User: The target is 5-hydroxyisourate hydrolase from Exophiala mesophila.

Target sequence: MASPITCHVLNTLSGTPAAGLNATLTLLSASDSNSVGQSPVSFTALTNEDGRVKDWTSTADKSLFDTLEQFATGERVPWSIKFEIGEWYDRQGVESFWPEVEVKFYVKKGERHYHVPVLVGPWTYTTYRGS

Starting minibinder: GYYIKVFVFPSDEEDENGNEWLDVIIVVLRVDDHGIPIVIYVREIKVKVDSNGNARVRVEIRVNGYLVRVKVRRDGETGKIYVSTVLRRIPQ

Backbone model:
């Protein structure tokens, strides 16, 4: 299994993948006292030609896998992925109502994989739990 | 009105036996009174690619009084994907 958290972004306006879209994956739980006064743990990526993120780049020394390993088995931890769809549509000359779309979801340690699909458009977006 | 968009991608992963799969994503949309497309149904299906590179699936979906049929076929010799869709009002 490559990444424990993946996403897939499709542009409903054109019926094509949202390629070259900036995405930021963020750990939302900040109650860990060892992280007091530090920036949130985050990871970045650019969607590929299929509109997918398969691998994330850490902004720190700790990998996504190692970050997930620090939680108790069965612990449900909130995360988000923010997609910069406003700038993405701007590059195409399309005015978007949304500056970005942020999808929040829970990750439970012990699960092998989480997939976050998003169908974007300049006026609406839809997400659901993927497989 | 209603319309269908179908997306087909190679899956990110092979299974433990090295088998290839396709991801098929079926999206049913309705254009509202203001001309805005609204997603009303989504289905994701994984389809196994056989040893000759062929794959096929047929899906029927019933939503809001409509029947949606989607056929997807991959030609193992060319690698081309063929998609056909039917959208039909179901008599009540």
């Amino acid at each position: 299994m490559a990444s424990p958290i993946t996403c897939h972004v499709l542009n409903t306006l054109s019926g094509t993948p949202a390629a070259g879209l900036n995405a930021t994956l963020t750990l939302l739980s900040a109650s860990d006292s060892n992280s007091v006064g530090q920036s949130p743990v985050s990871f970045t990526a650019l969607t590929n030609e299929d509109g997918r993120v398969k691998d994330w780049t850490s902004t720190a020394d700790k990998s996504l896998f190692d970050t997930l390993e620090q939680f108790a088995t069965g612990e449900r931890v909130p995360w988000s992925i923010k997609f910069e769809i406003g700038e993405w549509y701007d590059r195409q000359g399309v005015e978007s109502f949304w500056p970005e779309v942020e999808v929040k979801f829970y990750v439970k340690k012990g699960e092998r994989h989480y997939h976050v699909p998003v169908l974007v458009g300049p006026w609406t977006y839809t997400t659901y739990r993927g497989s | 009105g209603y319309y269908i968009k179908v997306f087909v991608f190679p899956s990110d992963e092979e299974d433990e036996n090295g088998n290839e799969w396709l991801d098929v994503i079926i999206v049913v949309l309705r254009v509202d009174d203001h001309g805005i497309p609204i997603v009303i149904y989504v289905r994701e299906i994984k389809v196994k690619v056989d040893s000759n590179g062929n794959a096929r699936v047929r899906v029927e979906i019933r939503v809001n009084g409509y029947l949606v049929r989607v056929k997807v076929r991959r030609d193992g010799e060319t690698g081309k994907i063929y998609v056909s869709t039917v959208l039909r009002r179901i008599p009540q």

All structures and binding outcomes here are predictions, with no measurements behind them. With this binder as the template, what does F7T+E13V do?

Model: It is predicted to impair binding severely. Threonine removes the ring that binder Phe7 lays against target Leu10, Gly15 and Thr16, while binder Glu13 only grazes target His113. The mutant cannot be placed reliably, so its contacts are unknown.

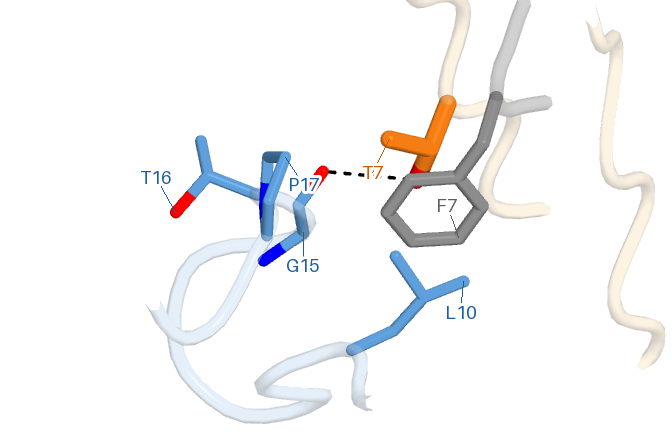
F7T, with the old side chain gray, the new one orange, and target Leu10, Gly15, Thr16 and Pro17 blue. In every panel, a dashed line is a polar contact in that particular model; the description keeps to bonds found in a majority of the models.

User: What about P10K+R30V?

Model: Computed binding is essentially unchanged, and the template stays. Binder Pro10 makes a backbone hydrogen bond to target Arg52, which lysine merely brushes. Neither residue at binder position 30 keeps contact with the target.

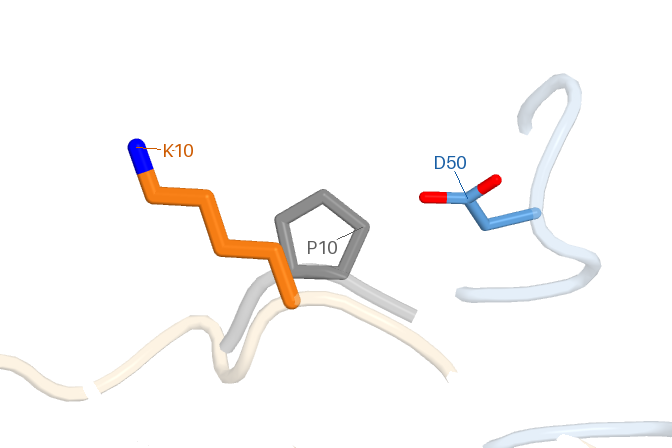
P10K beside target Asp50.

User: And F7V+E44L?

Model: Computed binding goes down sharply. The binder gives up both the Phe7 ring and Glu44, which rests on target Tyr128. Without a dependable pose, the cause remains open.

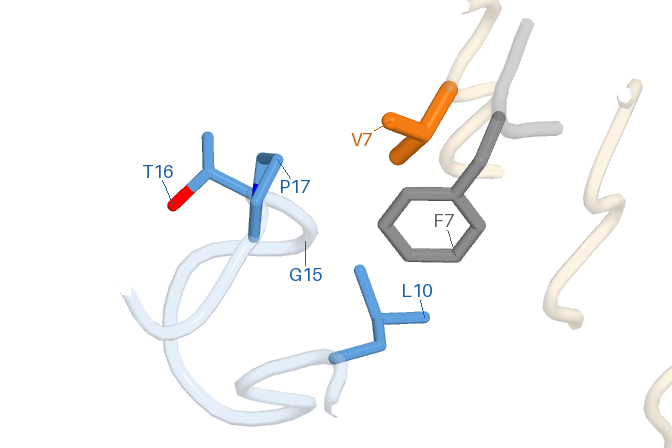
F7V with target Leu10, Gly15, Thr16 and Pro17.

User: How does F9H+D12N fare?

Model: It is predicted to impair binding. Binder Phe9 lies against target His8, Leu10, Pro17 and Asp50, and binder Asp12 forms salt bridges with target Arg52 and Lys54. The smaller, more polar histidine may suit that leucine poorly, but the mutant's placement is uncertain.

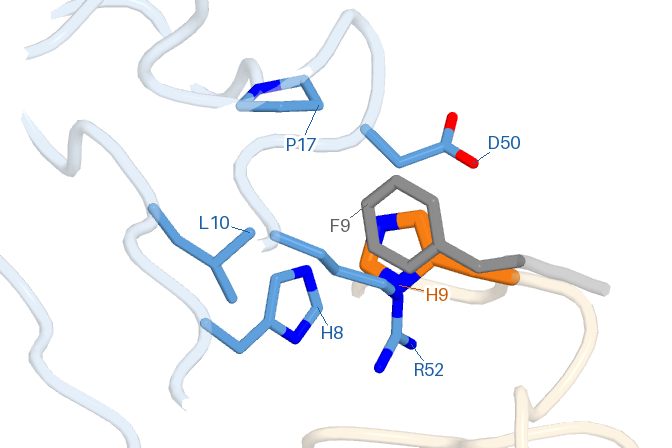
F9H among target His8, Leu10, Pro17, Asp50 and Arg52.

User: What happens with I25Q+L29I?

Model: Computed binding goes down. Binder Ile25 meets target Leu10, while binder Leu29 skims target Thr12. No trustworthy pose emerges, though polar glutamine plausibly spoils a hydrophobic contact.

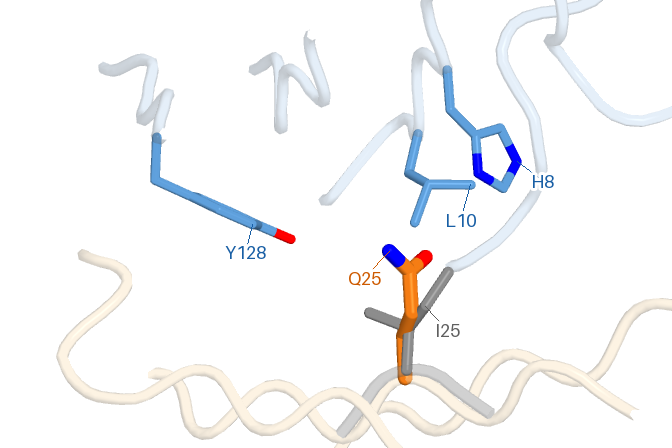
I25Q near target His8, Leu10 and Tyr128.

User: And D12V+E16D?

Model: This mutant is predicted to improve binding greatly and becomes the template. Binder Val12 has no lasting contact, giving up the bridges to target Arg52 and Lys54, and the binder's loop residue Asp16 just reaches target Met1 and Ala2.

The pose shifts: binder Phe7 trades target Leu10 and Thr16 for Thr12 and Ser14, and binder Phe9 trades target His8 for Gly15. Binder Glu13 now supplies the two bridges. The gain may come from this repositioning, though neither mutation can be credited alone.

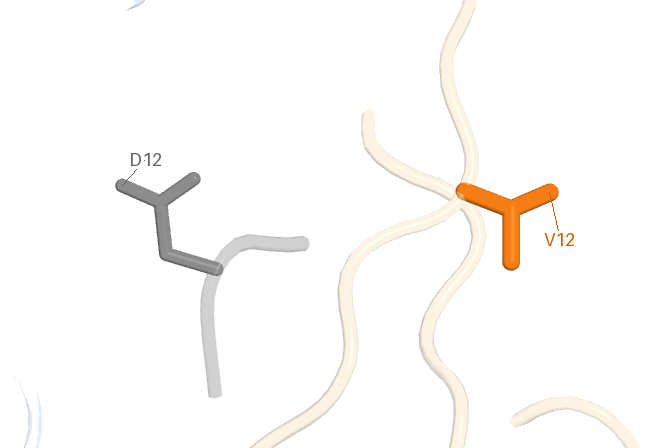
D12V, with the old binder overlaid on the new pose.

User: What does P37F+V39I do?

Model: Computed binding goes down. In the binder's third strand, Phe37 spreads over target Thr12, Leu13 and Pro122 through Thr124, but lacks proline's backbone hydrogen bond to Thr124. Binder Ile39 keeps target Leu119 and loses Thr126. The wider packing apparently fails to repay these losses.

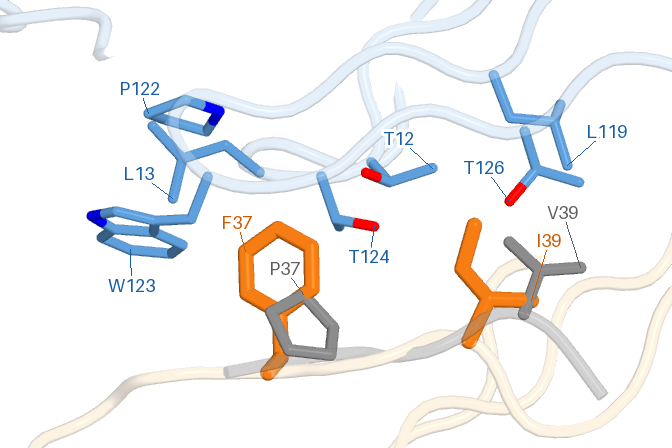
P37F+V39I with target Thr12, Leu13, Leu119, Trp123, Thr124 and Thr126.

User: How about E13L+L29F?

Model: The pair is predicted to impair binding. Binder Leu13 still leans on target Arg52 but, being uncharged, forfeits the bridges to Arg52 and Lys54, a likely cost. Binder Phe29 contacts target Thr12, as leucine does in the template.

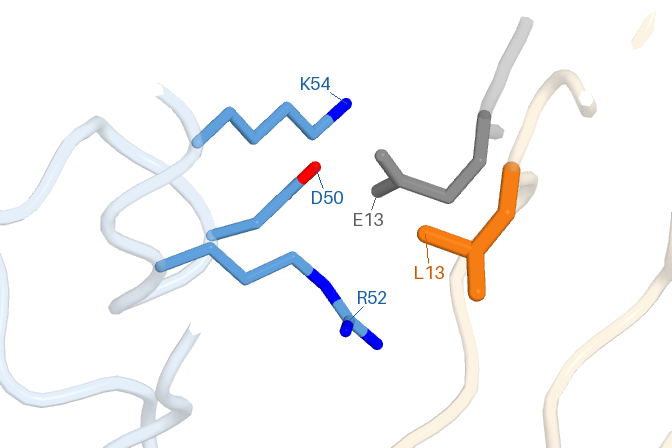
E13L near target Asp50, Arg52 and Lys54.

User: And I25M+I36V?

Model: Computed binding drops. Binder Met25 retains target Leu10, but the shorter binder Val36 hardly reaches target Trp123, where isoleucine sits snugly. That lost hydrophobic packing may contribute.

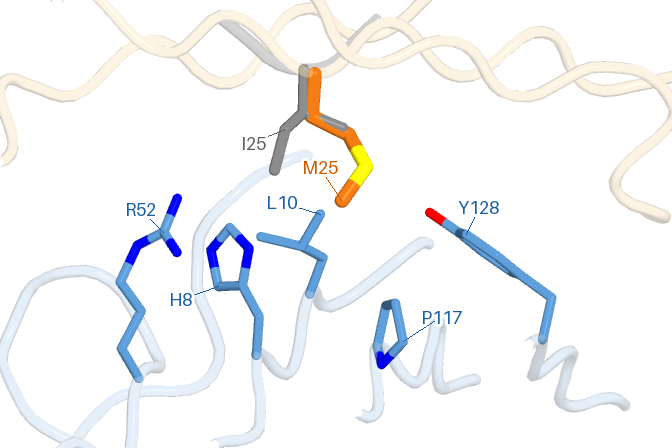
I25M among target His8, Leu10, Arg52, Pro117 and Tyr128.

User: What about P10E+V42A?

Model: These are predicted to impair binding. Binder position 10 holds no steady contact either way. Binder Ala42 loses valine's contact with target Tyr128 and only grazes Leu119, suggesting it is too small.

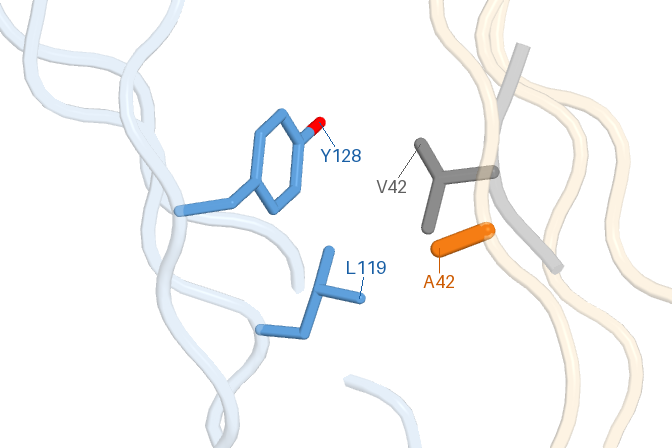
V42A beside target Leu119 and Tyr128.

User: How does I25L+V42F compare?

Model: Computed binding goes down. Binder Leu25 keeps target Leu10, and binder Phe42 extends from target Tyr128 to Leu119 and Thr126. However, binder Pro37 loses its hydrogen bond to target Thr124, and binder Val39 leaves target Thr126. The bulky ring may displace its own strand.

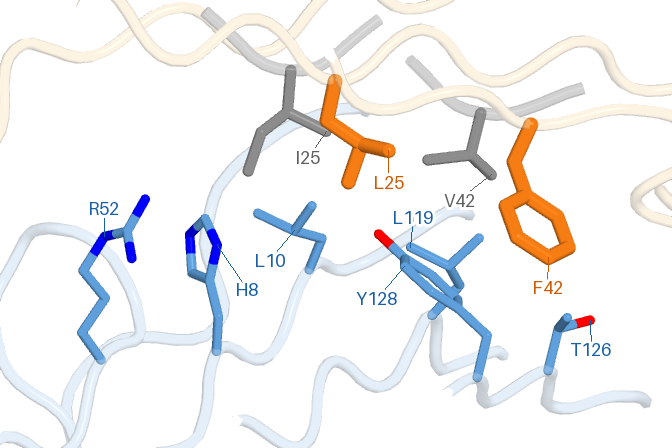
I25L+V42F with target Leu10, Leu119, Thr126 and Tyr128.

User: And E13R+V27I?

Model: Computed binding falls steeply. Binder Arg13 replaces two salt bridges with a positive charge beside target Arg52. That probably outweighs binder Ile27 adding target Leu10 to valine's contact with Leu119.

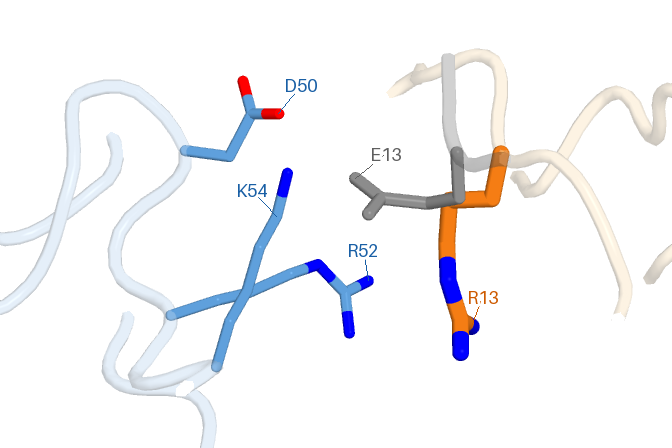
E13R near target Asp50, Arg52 and Lys54.

User: What does F9M+I25L do?

Model: It is predicted to impair binding greatly. Where binder Phe9 covers target Leu10, Gly15 and Thr16, methionine holds only Leu10, and binder Leu25 slips off that leucine. Thinner packing seems to matter more than a new bridge from binder Glu44 to target Arg52.

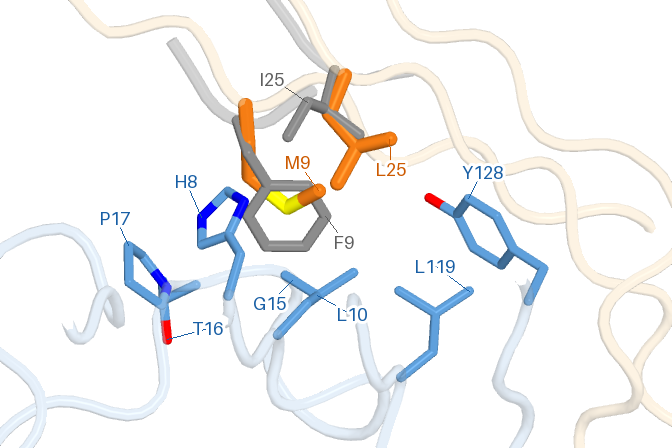
F9M+I25L with target His8, Leu10, Gly15, Thr16, Leu119 and Tyr128.

User: What about F9T+D16Y?

Model: Computed binding goes down. The pose shifts, and binder Thr9 leaves the ring's patch to touch target His8 and hydrogen-bond to Arg52. Binder Tyr16 loses aspartate's faint contact with the target's N-terminus. Threonine may be too small to replace the ring.

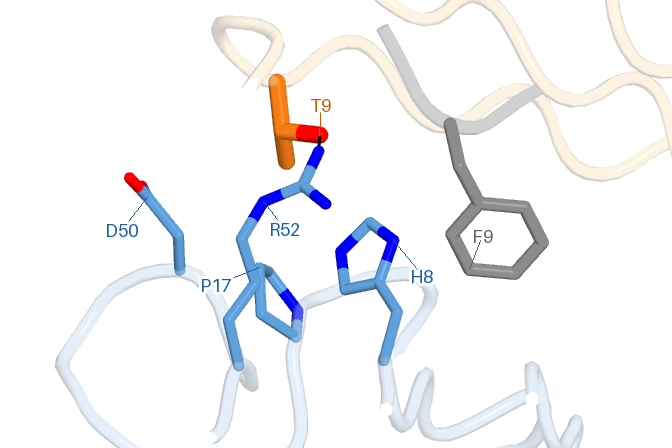
F9T near target His8, Pro17, Asp50 and Arg52, with the old binder overlaid on the new pose.

User: And I25V+P37A?

Model: Computed binding goes up, making this the template. Binder Val25 still meets target Leu10, and binder Ala37 releases target Trp123 but preserves the backbone bond to Thr124. Binder Phe7 gains target Leu13, and binder Val42 gains target Leu119, so the smaller side chains may let the strands settle closer.

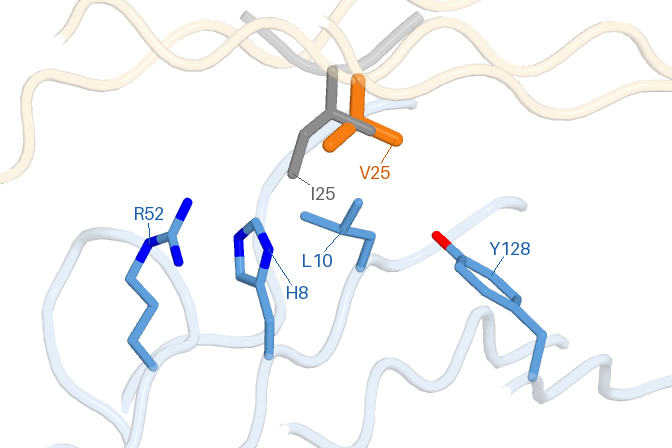
I25V among target His8, Leu10, Arg52 and Tyr128.

User: How does F7N+F9Y fare?

Model: It is predicted to improve binding and becomes the template. Binder Phe7 covers target Thr12 through Gly15; asparagine keeps Gly15 and hydrogen-bonds to the Thr12 backbone. Binder Tyr9 preserves phenylalanine's packing and adds a bond to the backbone of target Asn11. Binder Lys5 also gains bonds to the target backbone at Thr12 and Leu13. This polar network may compensate for the lost ring, although the earlier threonine and valine mutants at binder position 7 had a different template and partners.

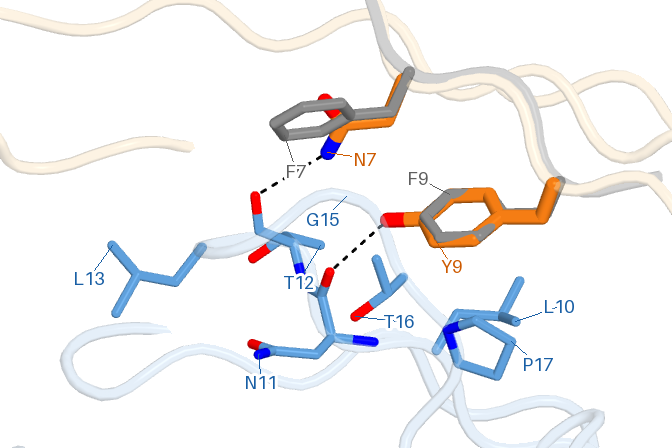
F7N+F9Y with target Leu10, Asn11, Thr12, Leu13, Gly15 and Thr16.

User: And S11W+L29S?

Model: Computed binding goes down sharply. Binder Trp11 touches target His8, Asp50 and Arg52 but loses serine's hydrogen bond to Arg52, and binder Glu13 stops packing against that arginine. Binder Ser29 loses leucine's contact with target Thr12. Either mutation could be responsible.

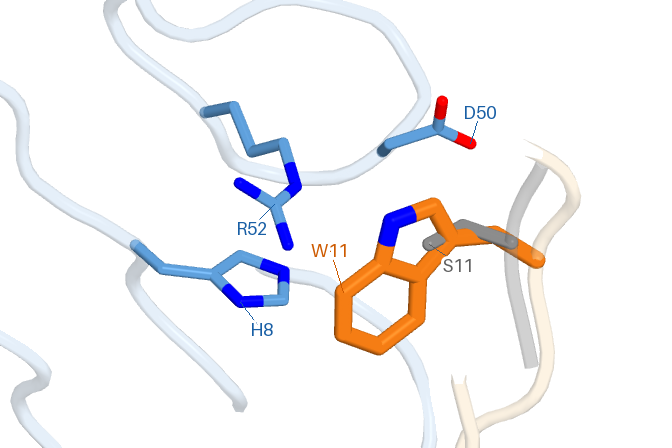
S11W beside target His8, Asp50 and Arg52.

User: Which design is best overall?

Model: The one carrying F7N+F9Y+D12V+E16D+I25V+P37A, with a confidently modelled interface and computed binding far above the start.

Its sequence: GYYIKVNVYPSVEEDDNGNEWLDVVIVVLRVDDHGIAIVIYVREIKVKVDSNGNARVRVEIRVNGYLVRVKVRRDGETGKIYVSTVLRRIPQ

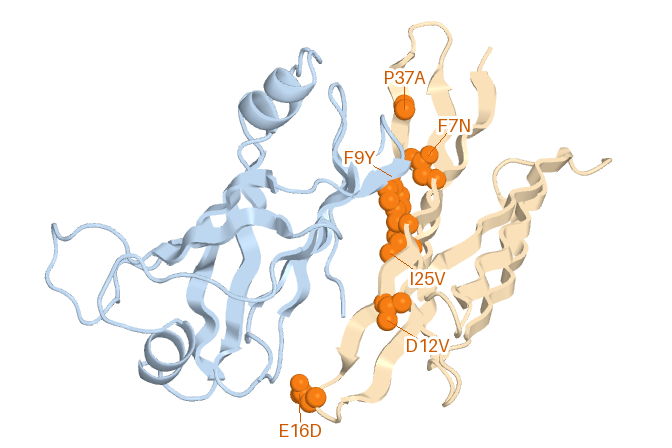
The final complex, with the target pale blue, the binder pale orange, and side chains that differ from the start as orange spheres.

User: What does this target want from a binder?

Model: Because the mutations come in pairs, preferences at single positions are inferences. Along target Leu10 to Thr16, the predictions favor a large aromatic ring at binder position 9, best as Tyr9 together with Asn7 and Lys5, all hydrogen-bonding to the target backbone. Around target Arg52 and Lys54, they favor a small polar Ser11 and acidic Glu13 on the binder, with its Asp23 also bridging to Arg52 and its Asp16 to target Arg112.

Elsewhere they favor modest aliphatic side chains: binder Val25 on target Leu10, binder Val27, Val39 and Val42 around target Leu119, binder Leu29 on target Thr12, and binder Ile36 on target Trp123. Small binder Ala37 keeps the backbone bond to target Thr124.

On the binder, the predictions argue against neutralizing or reversing Glu13, shrinking positions 9, 29, 36 or 42, and placing bulky rings at 11, 29, 37 or 42, even where those rings touch more of the target.